# Nanobody mutants against a salivary secreted peptide

The target is a salivary secreted peptide from Ditrysia: MRAFTVLLIACLLSACSAQSHDLSLGQLTYRDIVLYKINEYKYGFPFIVRTSEIEYPEPGQQNFAYISAIYVKDHYTDGNGGYPIVKSGGVGQKFVKLKLKSQRGHGFNFTVTIYGKY

Starting nanobody, numbered sequentially along its chain: QVQLVESGGALVQPGGSLRLSCAASGFTFDGAAMRWYRQAPGKEREWVAGIFLEIDKTIYEDSVKGRFTISRDDARNTVYLQMNSLKPEDTAVYYCAAFVRNRSRPGGVRPYWGQGTQVTVSS

The two are predicted to dock like this:
């Protein structure tokens, strides 16, 4: 039991170093459609944390569909990618606010895809 | 202009197999959901299977799960429905539909339909 536990911990540490920070929330049914898709990129800059805020629906627009799923693909594969954070709303709501936040000194490159149904 | 053309419908014996094709044009394949529907005589059109092309995820109606498989060929803008172990109750006109995001009007989605292809499963 202890040897298996140590092995599992070592595997998890290796997997943590392998190195995309994807986000996948919710579940899809056949009634779900793409509500919103955006690619969001910022270059890295020394000593600085980069951020983007993603709002769906965009300010001044309305959405009447419930969000079923949110997928954020981190295109970095080397562990230097940023982190997607749900600030408010999300699955089960008609809106979401996401923050995309880099590591200090690095950028990010994300694709955000939001699904839902009317 | 979005167009969908189904093909491959035929008469087949119970237990047989068919592959349907849905060739698509007039939209970007990566932003769409593609779905198969069927309609038997005197019945309402019903959903059969779907693929979310952006994330390459497939879903199936329970009565076809394990027998029907969706695949895609992005170079040809075509989605396929492989139908195995066909039963007489699979007899219907099969329709392909595309649900395409309207980039100019957020929240707007318009379904586009093909004209259908007849599948008949009979002895």
């Amino acid at each position: 039991m202890r040897a298996f536990t140590v092995l599992l911990i070592a595997c998890l540490l290796s997997a943590c170093s392998a190195q995309s920070h994807d986000l996948s929330l919710g579940q899809l049914t056949y009634r779900d459609i793409v509500l919103y898709k955006i690619n969001e990129y910022k270059y890295g800059f020394p000593f600085i944390v980069r951020t983007s805020e993603i709002e769906y629906p965009e300010p001044g627009q309305q959405n009447f569909a419930y969000i079923s799923a949110i997928y954020v693909k981190d295109h970095y594969t080397d562990g230097n990618g940023g982190y997607p954070i749900v600030k408010s709303g999300g699955v089960g709501q008609k809106f979401v606010k996401l923050k995309l936040k880099s590591q200090r000194g690095h950028g990010f490159n994300f694709t955000v895809t939001i699904y839902g149904k009317y | 202009q979005v167009q969908l053309v189904e093909s491959g419908g035929a008469l087949v014996q119970p237990g047989g197999s068919l592959r349907l094709s849905c060739a698509a044009s007039g939209f970007t394949f990566d932003g769409a959901a593609m779905r198969w529907y069927r309609q038997a005589p005197g019945k309402e059109r019903e959903w059969v299977a779907g693929i979310f092309l952006e994330i390459d995820k497939t879903i199936y109606e329970d009565s076809v799960k394990g027998r029907f498989t969706i695949s895609r060929d992005d170079a040809r803008n075509t989605v396929y429905l492989q139908m195995n172990s066909l039963k007489p109750e699979d007899t219907a006109v099969y329709y392909c539909a595309a649900f395409v995001r309207n980039r100019s009007r957020p929240g707007g989605v318009r379904p586009y339909w093909g004209q259908g292809t007849q599948v008949t499963v009979s002895s």

All structures and outcomes described here are computed predictions, not laboratory measurements.

## 1. A33->V

The CDR1 mutation A33->V is predicted to strengthen binding greatly. Alanine has no steady contact with the target, whereas valine reaches I33 on a target strand. Nanobody R35 also gains a hydrogen bond to the backbone of target R31. The two extra methyl groups probably fill a small hydrophobic gap. This mutant becomes the working design.

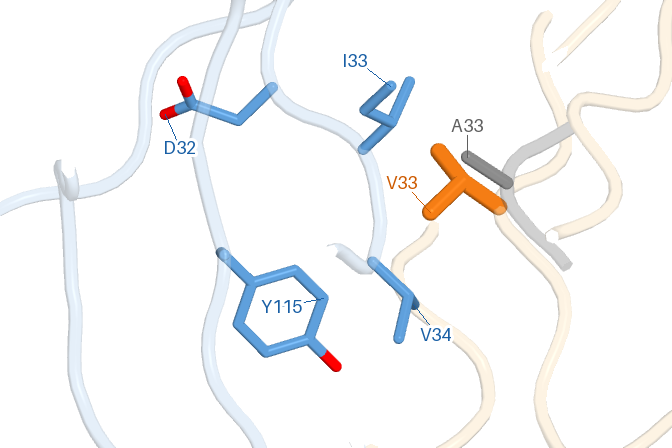
A33->V near target D32, I33, V34 and Y115, with the old side chain gray, the new one orange and target residues blue. Only one of the repeated predictions is pictured each time, with dashes for its possible hydrogen bonds; the discussion ignores those that don't recur across predictions.

## 2. R101->Y

With R101->Y in CDR3, predicted affinity is higher. Arginine touches target V34 and hydrogen-bonds to the L35 backbone. Tyrosine gives up that bond but lies along V34, L35, Y36 and K37, suggesting that a broad ring suits this strand. Elsewhere, nanobody I59 meets target L28, and nanobody R103 forms a salt bridge with target E58. The mutation is kept.

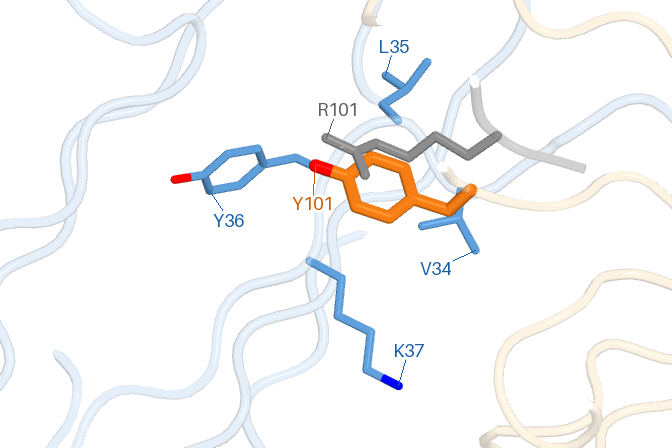
R101->Y beside target V34, L35, Y36 and K37.

## 3. V33->W

V33->W is predicted to destabilize the complex severely. In the working design, valine only grazes target D32, I33 and V34. Tryptophan presses against D32 and I33, but nanobody R35 loses its hold on target R31, and nanobody F52 loses target D32. The indole seems too large for the gap, disturbing its neighbors. Valine stays.

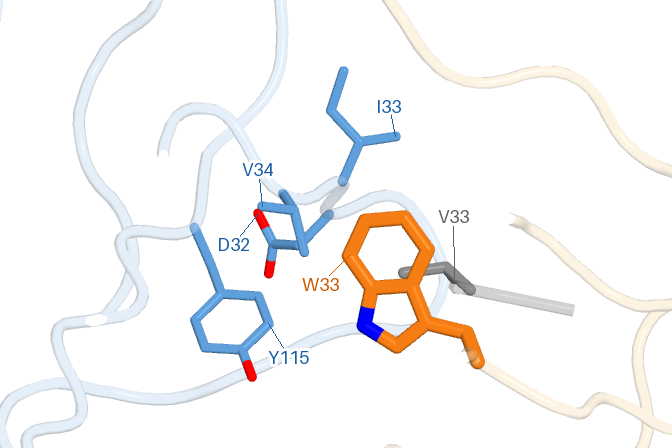
V33->W near target D32, I33, V34 and Y115.

## 4. Y101->F

Predicted binding is weaker with Y101->F. Both rings cover target V34 through K37, so packing does not explain the difference. Phenylalanine lacks only the hydroxyl, which suggests a useful polar role for that group. The working design retains tyrosine.

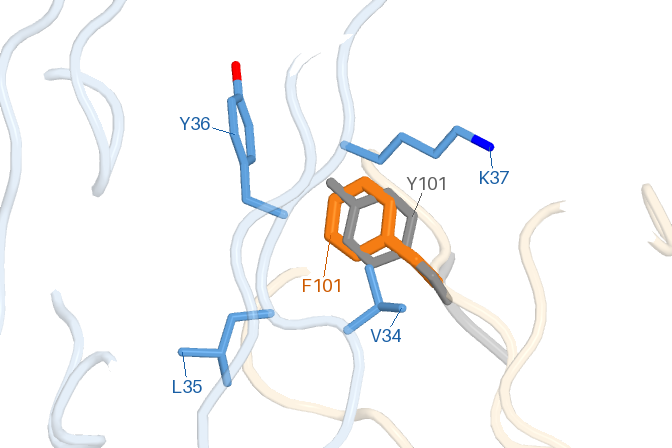
Y101->F alongside target V34, L35, Y36 and K37.

## 5. R103->Y

The CDR3 mutation R103->Y is predicted to be harmful. Arginine forms a salt bridge with E58 in a target loop, while tyrosine rests against target K37 instead. The new packing apparently cannot replace the charge pair, and arginine stays.

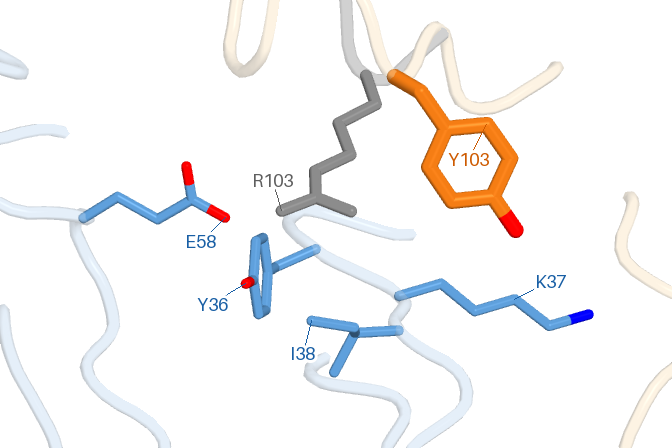
R103->Y with target Y36, K37, I38 and E58.

## 6. P106->L

P106->L, also in CDR3, leaves predicted affinity about the same. Proline only brushes target Q61 and Y118, and leucine finds no lasting contact. A larger hydrophobic side chain presumably offers little without a surface to bury against. The mutation is not kept.

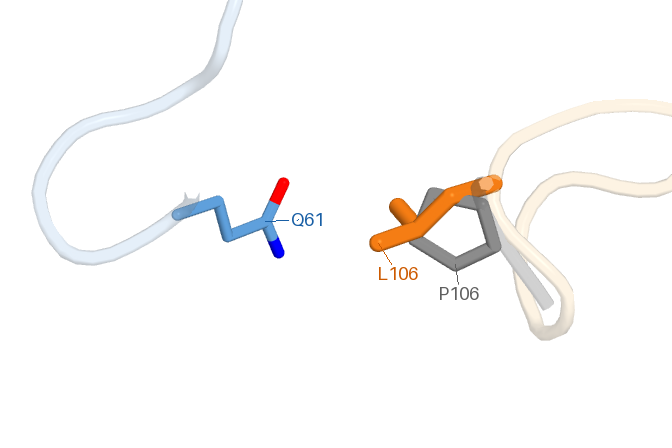
P106->L near target Q61.

## 7. P106->S

P106->S is predicted to be harmless, though it brings no gain. The small, polar serine loses proline's faint contacts with target Q61 and Y118, so neither these nor proline's rigidity appear important. The working design is unchanged.

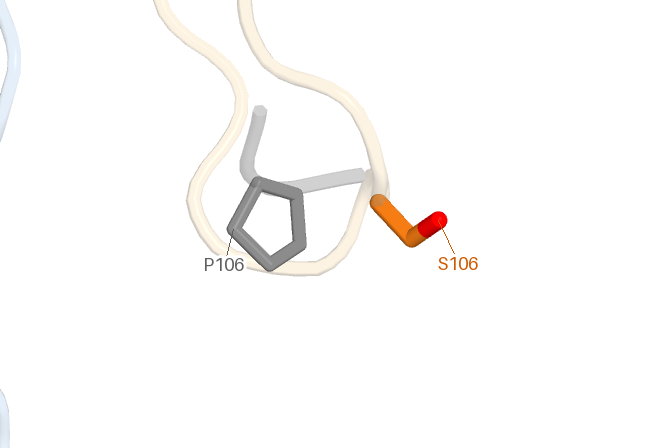
P106->S with the old nanobody overlaid on the new pose and no target residue close enough to draw.

## 8. F52->Q

The CDR2 mutation F52->Q is predicted to weaken binding sharply. Phenylalanine sits against target L28, D32 and Y115. The glutamine mutant cannot be placed reliably on the target, so its contacts are unknown, but a flexible polar amide is plausibly a poor substitute for the ring. F52 stays.

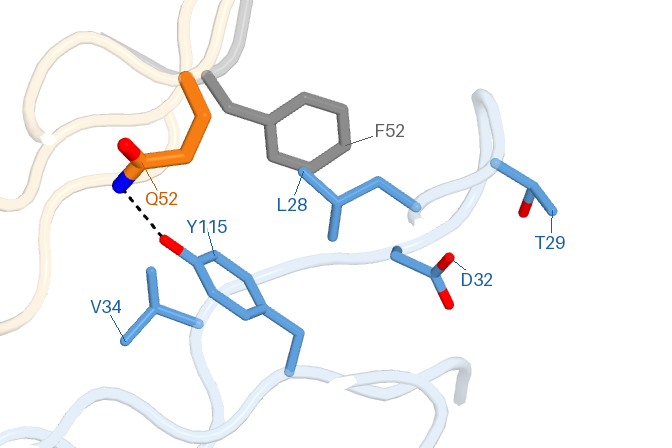
F52->Q with target L28, T29, D32, V34 and Y115.

## 9. S104->Y

Predicted binding is essentially unchanged by S104->Y in CDR3. Neither serine nor tyrosine engages the target steadily. Nanobody V109 picks up a contact with target Y118, without evident benefit, and the mutant is set aside.

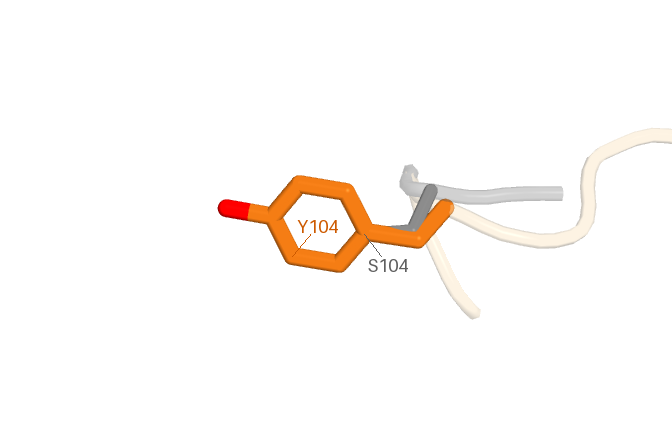
S104->Y, with no target residue near enough to show.

## 10. F52->L

With F52->L, predicted affinity is far lower. Where phenylalanine contacts target L28, D32 and Y115, the leucine mutant gives no trustworthy arrangement of the complex. Since leucine is also hydrophobic, the site probably depends on the ring's size and flat shape. Phenylalanine is retained.

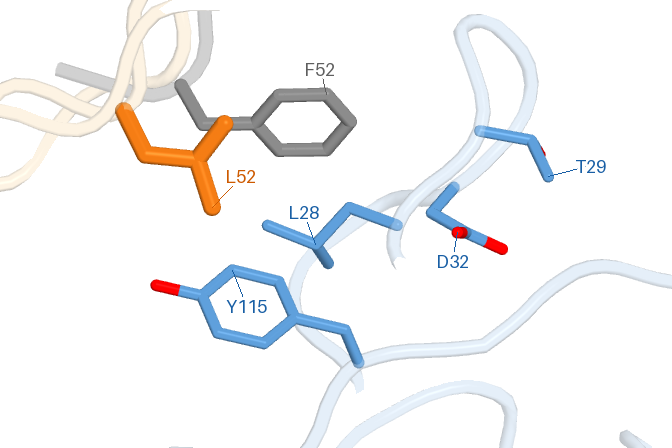
F52->L with target L28, T29, D32 and Y115.

## 11. I55->V and F99->W

Together, I55->V in CDR2 and F99->W in CDR3 are predicted to stabilize the complex. The smaller valine keeps isoleucine's contacts with target Y71 and Y115, and tryptophan, like phenylalanine, lies against target I33. Nanobody R35 loses its hydrogen bond to the target R31 backbone, and nanobody I59 loses target L28.

The wider ring may cover target I33 better, but the contacts do not explain the gain, and neither mutation can be credited alone. Both enter the working design.

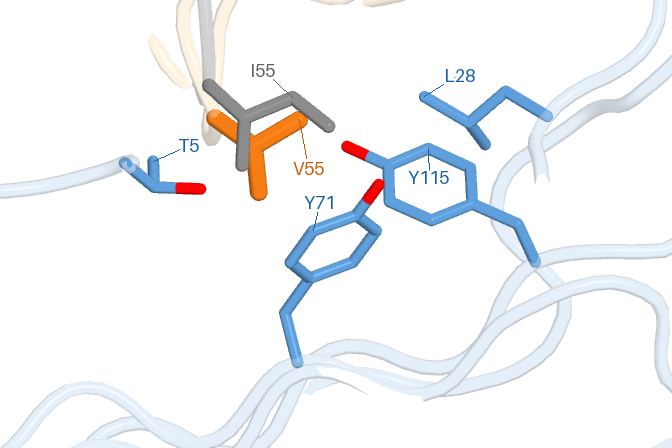
I55->V near target T5, L28, Y71 and Y115.

## 12. F52->W

F52->W is predicted to be very harmful. Tryptophan keeps the contacts with target L28, D32 and Y115, adds T29 and Y30, and hydrogen-bonds to the D32 backbone. However, nanobody E54 shifts its packing from target K37 to Y71, and nanobody Y101 loses a hydrogen bond to the target K37 backbone. The bulkier ring may push the rest of the interface out of register, so touching more residues need not mean a better fit. F52 stays.

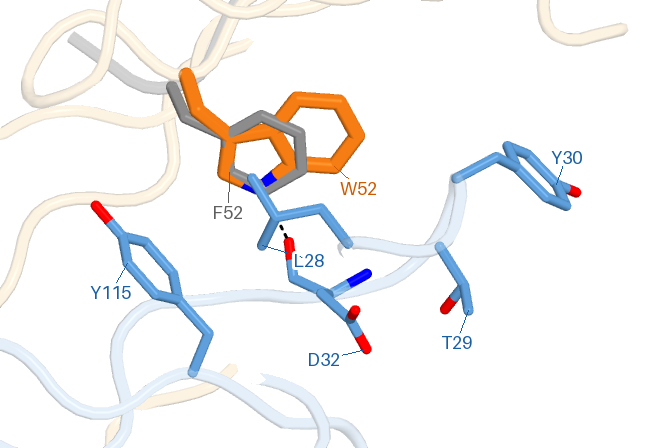
F52->W among target L28, T29, Y30, D32 and Y115.

## 13. E54->I

The CDR2 mutation E54->I has little effect on predicted affinity. Glutamate lies against target K37 and T113 and forms a salt bridge with the lysine. Isoleucine loses the bridge but touches both residues and adds target V34. Hydrophobic contact seems to offset the lost charge pair. The working design keeps glutamate.

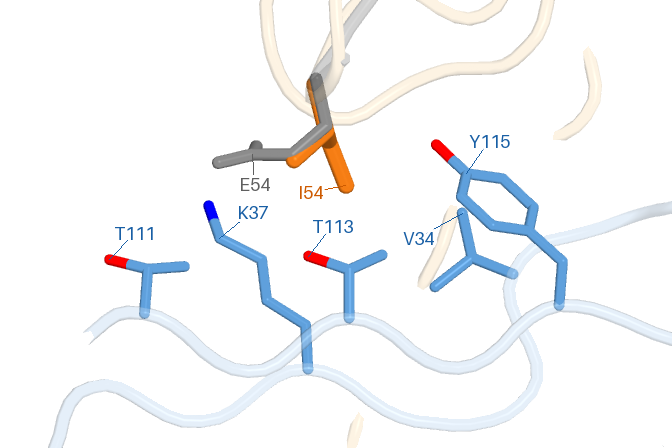
E54->I beside target V34, K37, T111, T113 and Y115.

## 14. G31->A

G31->A in CDR1 is predicted to be neutral. Glycine and alanine both merely skim target V34 and K37. Nanobody V33 settles against target I33, with no clear advantage, and the mutation is not carried forward.

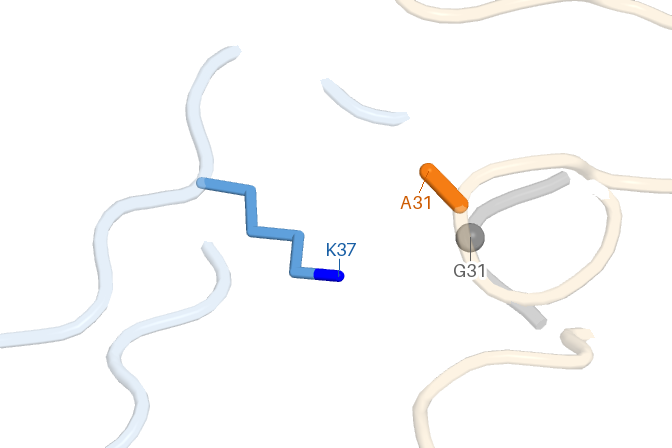
G31->A near target K37.

## 15. K57->T

Predicted binding stays about level with K57->T in CDR2. Both side chains touch target L28, so lysine's charge appears dispensable. Nanobody I59 regains target L28, and nanobody E54 trades packing against target K37 for Y71. Meanwhile, nanobody V55 loses target Y115, and nanobody Y101 loses its bond to the target K37 backbone. These shifts may cancel out, and lysine stays.

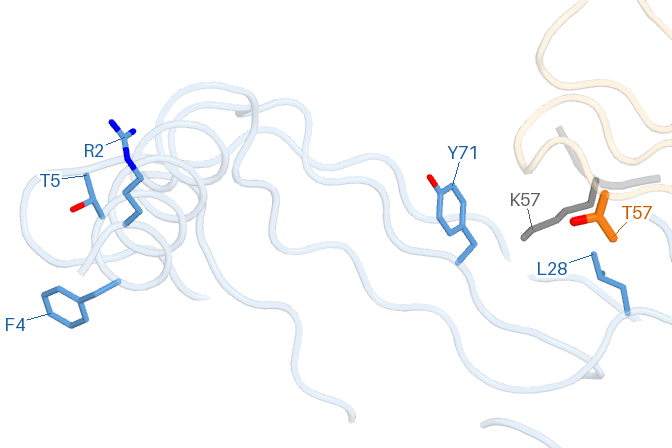
K57->T with target R2, F4, T5, L28 and Y71.

## 16. F52->L

F52->L, now in the design carrying V55 and W99, is again predicted to weaken binding greatly. This time the contacts can be read: leucine holds target L28 and Y115 but misses D32. Nanobody Y101 loses its bond to the target K37 backbone, although nanobody I59 gains target L28. Leucine appears to underfill the site, and the mutant is dropped.

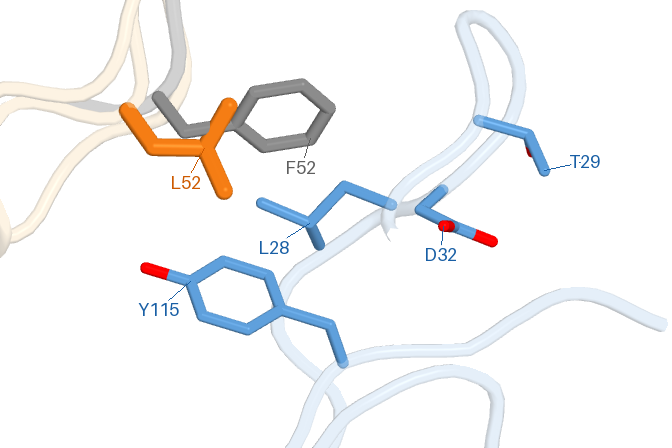
F52->L beside target L28, T29, D32 and Y115.

## 17. R103->K

R103->K is predicted to leave the complex about as stable as before. Lysine preserves arginine's salt bridge with target E58. Taken with the tyrosine mutant, this suggests that positive charge matters more here than exact shape. Arginine remains in the working design.

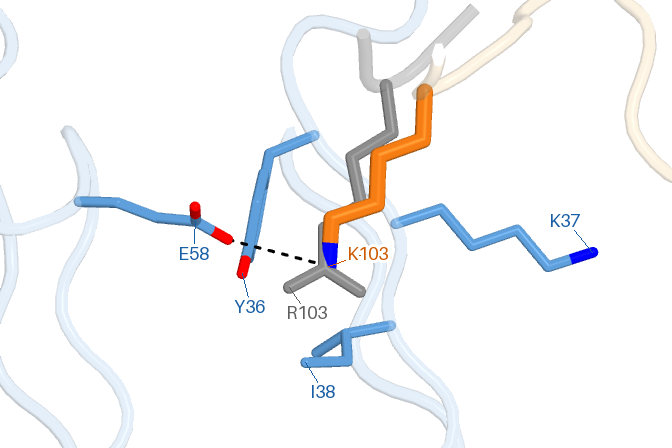
R103->K with target Y36, K37, I38 and E58.

## 18. P106->V

With P106->V, predicted affinity is about the same. Proline has no steady target contact in the current working design, and neither does valine. As with leucine and serine, the position seems to contribute little, and proline stays.

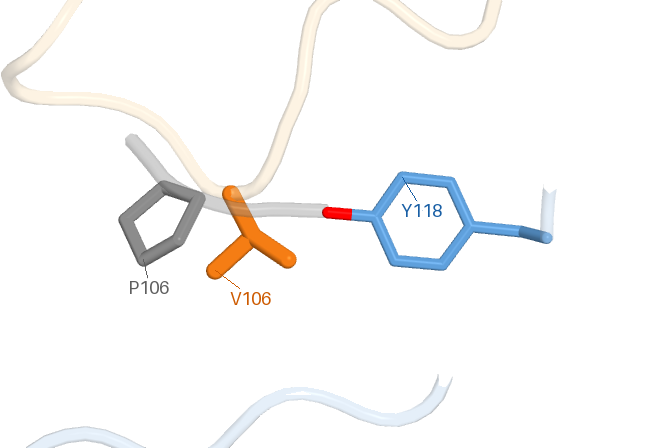
P106->V near target Y118.

## What the target wants from a binder

The best design carries A33->V, I55->V, F99->W and R101->Y. Its interface is modelled with confidence, and its predicted binding is far stronger than that of the starting nanobody.

Its sequence is: QVQLVESGGALVQPGGSLRLSCAASGFTFDGAVMRWYRQAPGKEREWVAGIFLEVDKTIYEDSVKGRFTISRDDARNTVYLQMNSLKPEDTAVYYCAAWVYNRSRPGGVRPYWGQGTQVTVSS

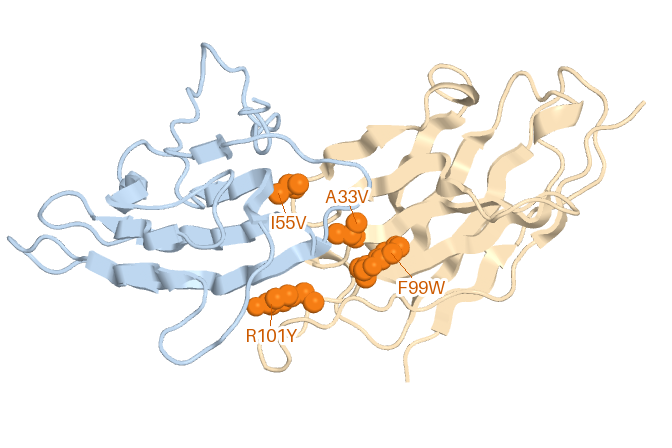
The whole final complex, with the target pale blue, the nanobody pale orange and side chains that differ from the start as orange spheres.

The predictions favor well-fitted aromatic rings at the heart of the interface. Nanobody position 52 needs phenylalanine against target L28, D32 and Y115, while position 101 favors tyrosine, which covers target V34 through K37 and hydrogen-bonds to the K37 backbone. Nanobody position 33 favors a modest hydrophobic side chain, valine. Nanobody V55, against target Y71 and Y115, and nanobody W99, against target I33, are supported only as a pair.

A positive charge is favored at nanobody position 103, opposite target E58. In the model, nanobody R35 bonds to the backbone of target Y30 and D32, and nanobody W47 and I59 rest against the same loop, although none of the three is tested by mutation.

The predictions argue against glutamine, leucine or tryptophan at nanobody position 52, tryptophan at 33, and removing the hydroxyl at 101 or the charge at 103. Nanobody positions 31, 54, 57, 104 and 106 tolerate the mutations tried, with no clear gain in predicted affinity.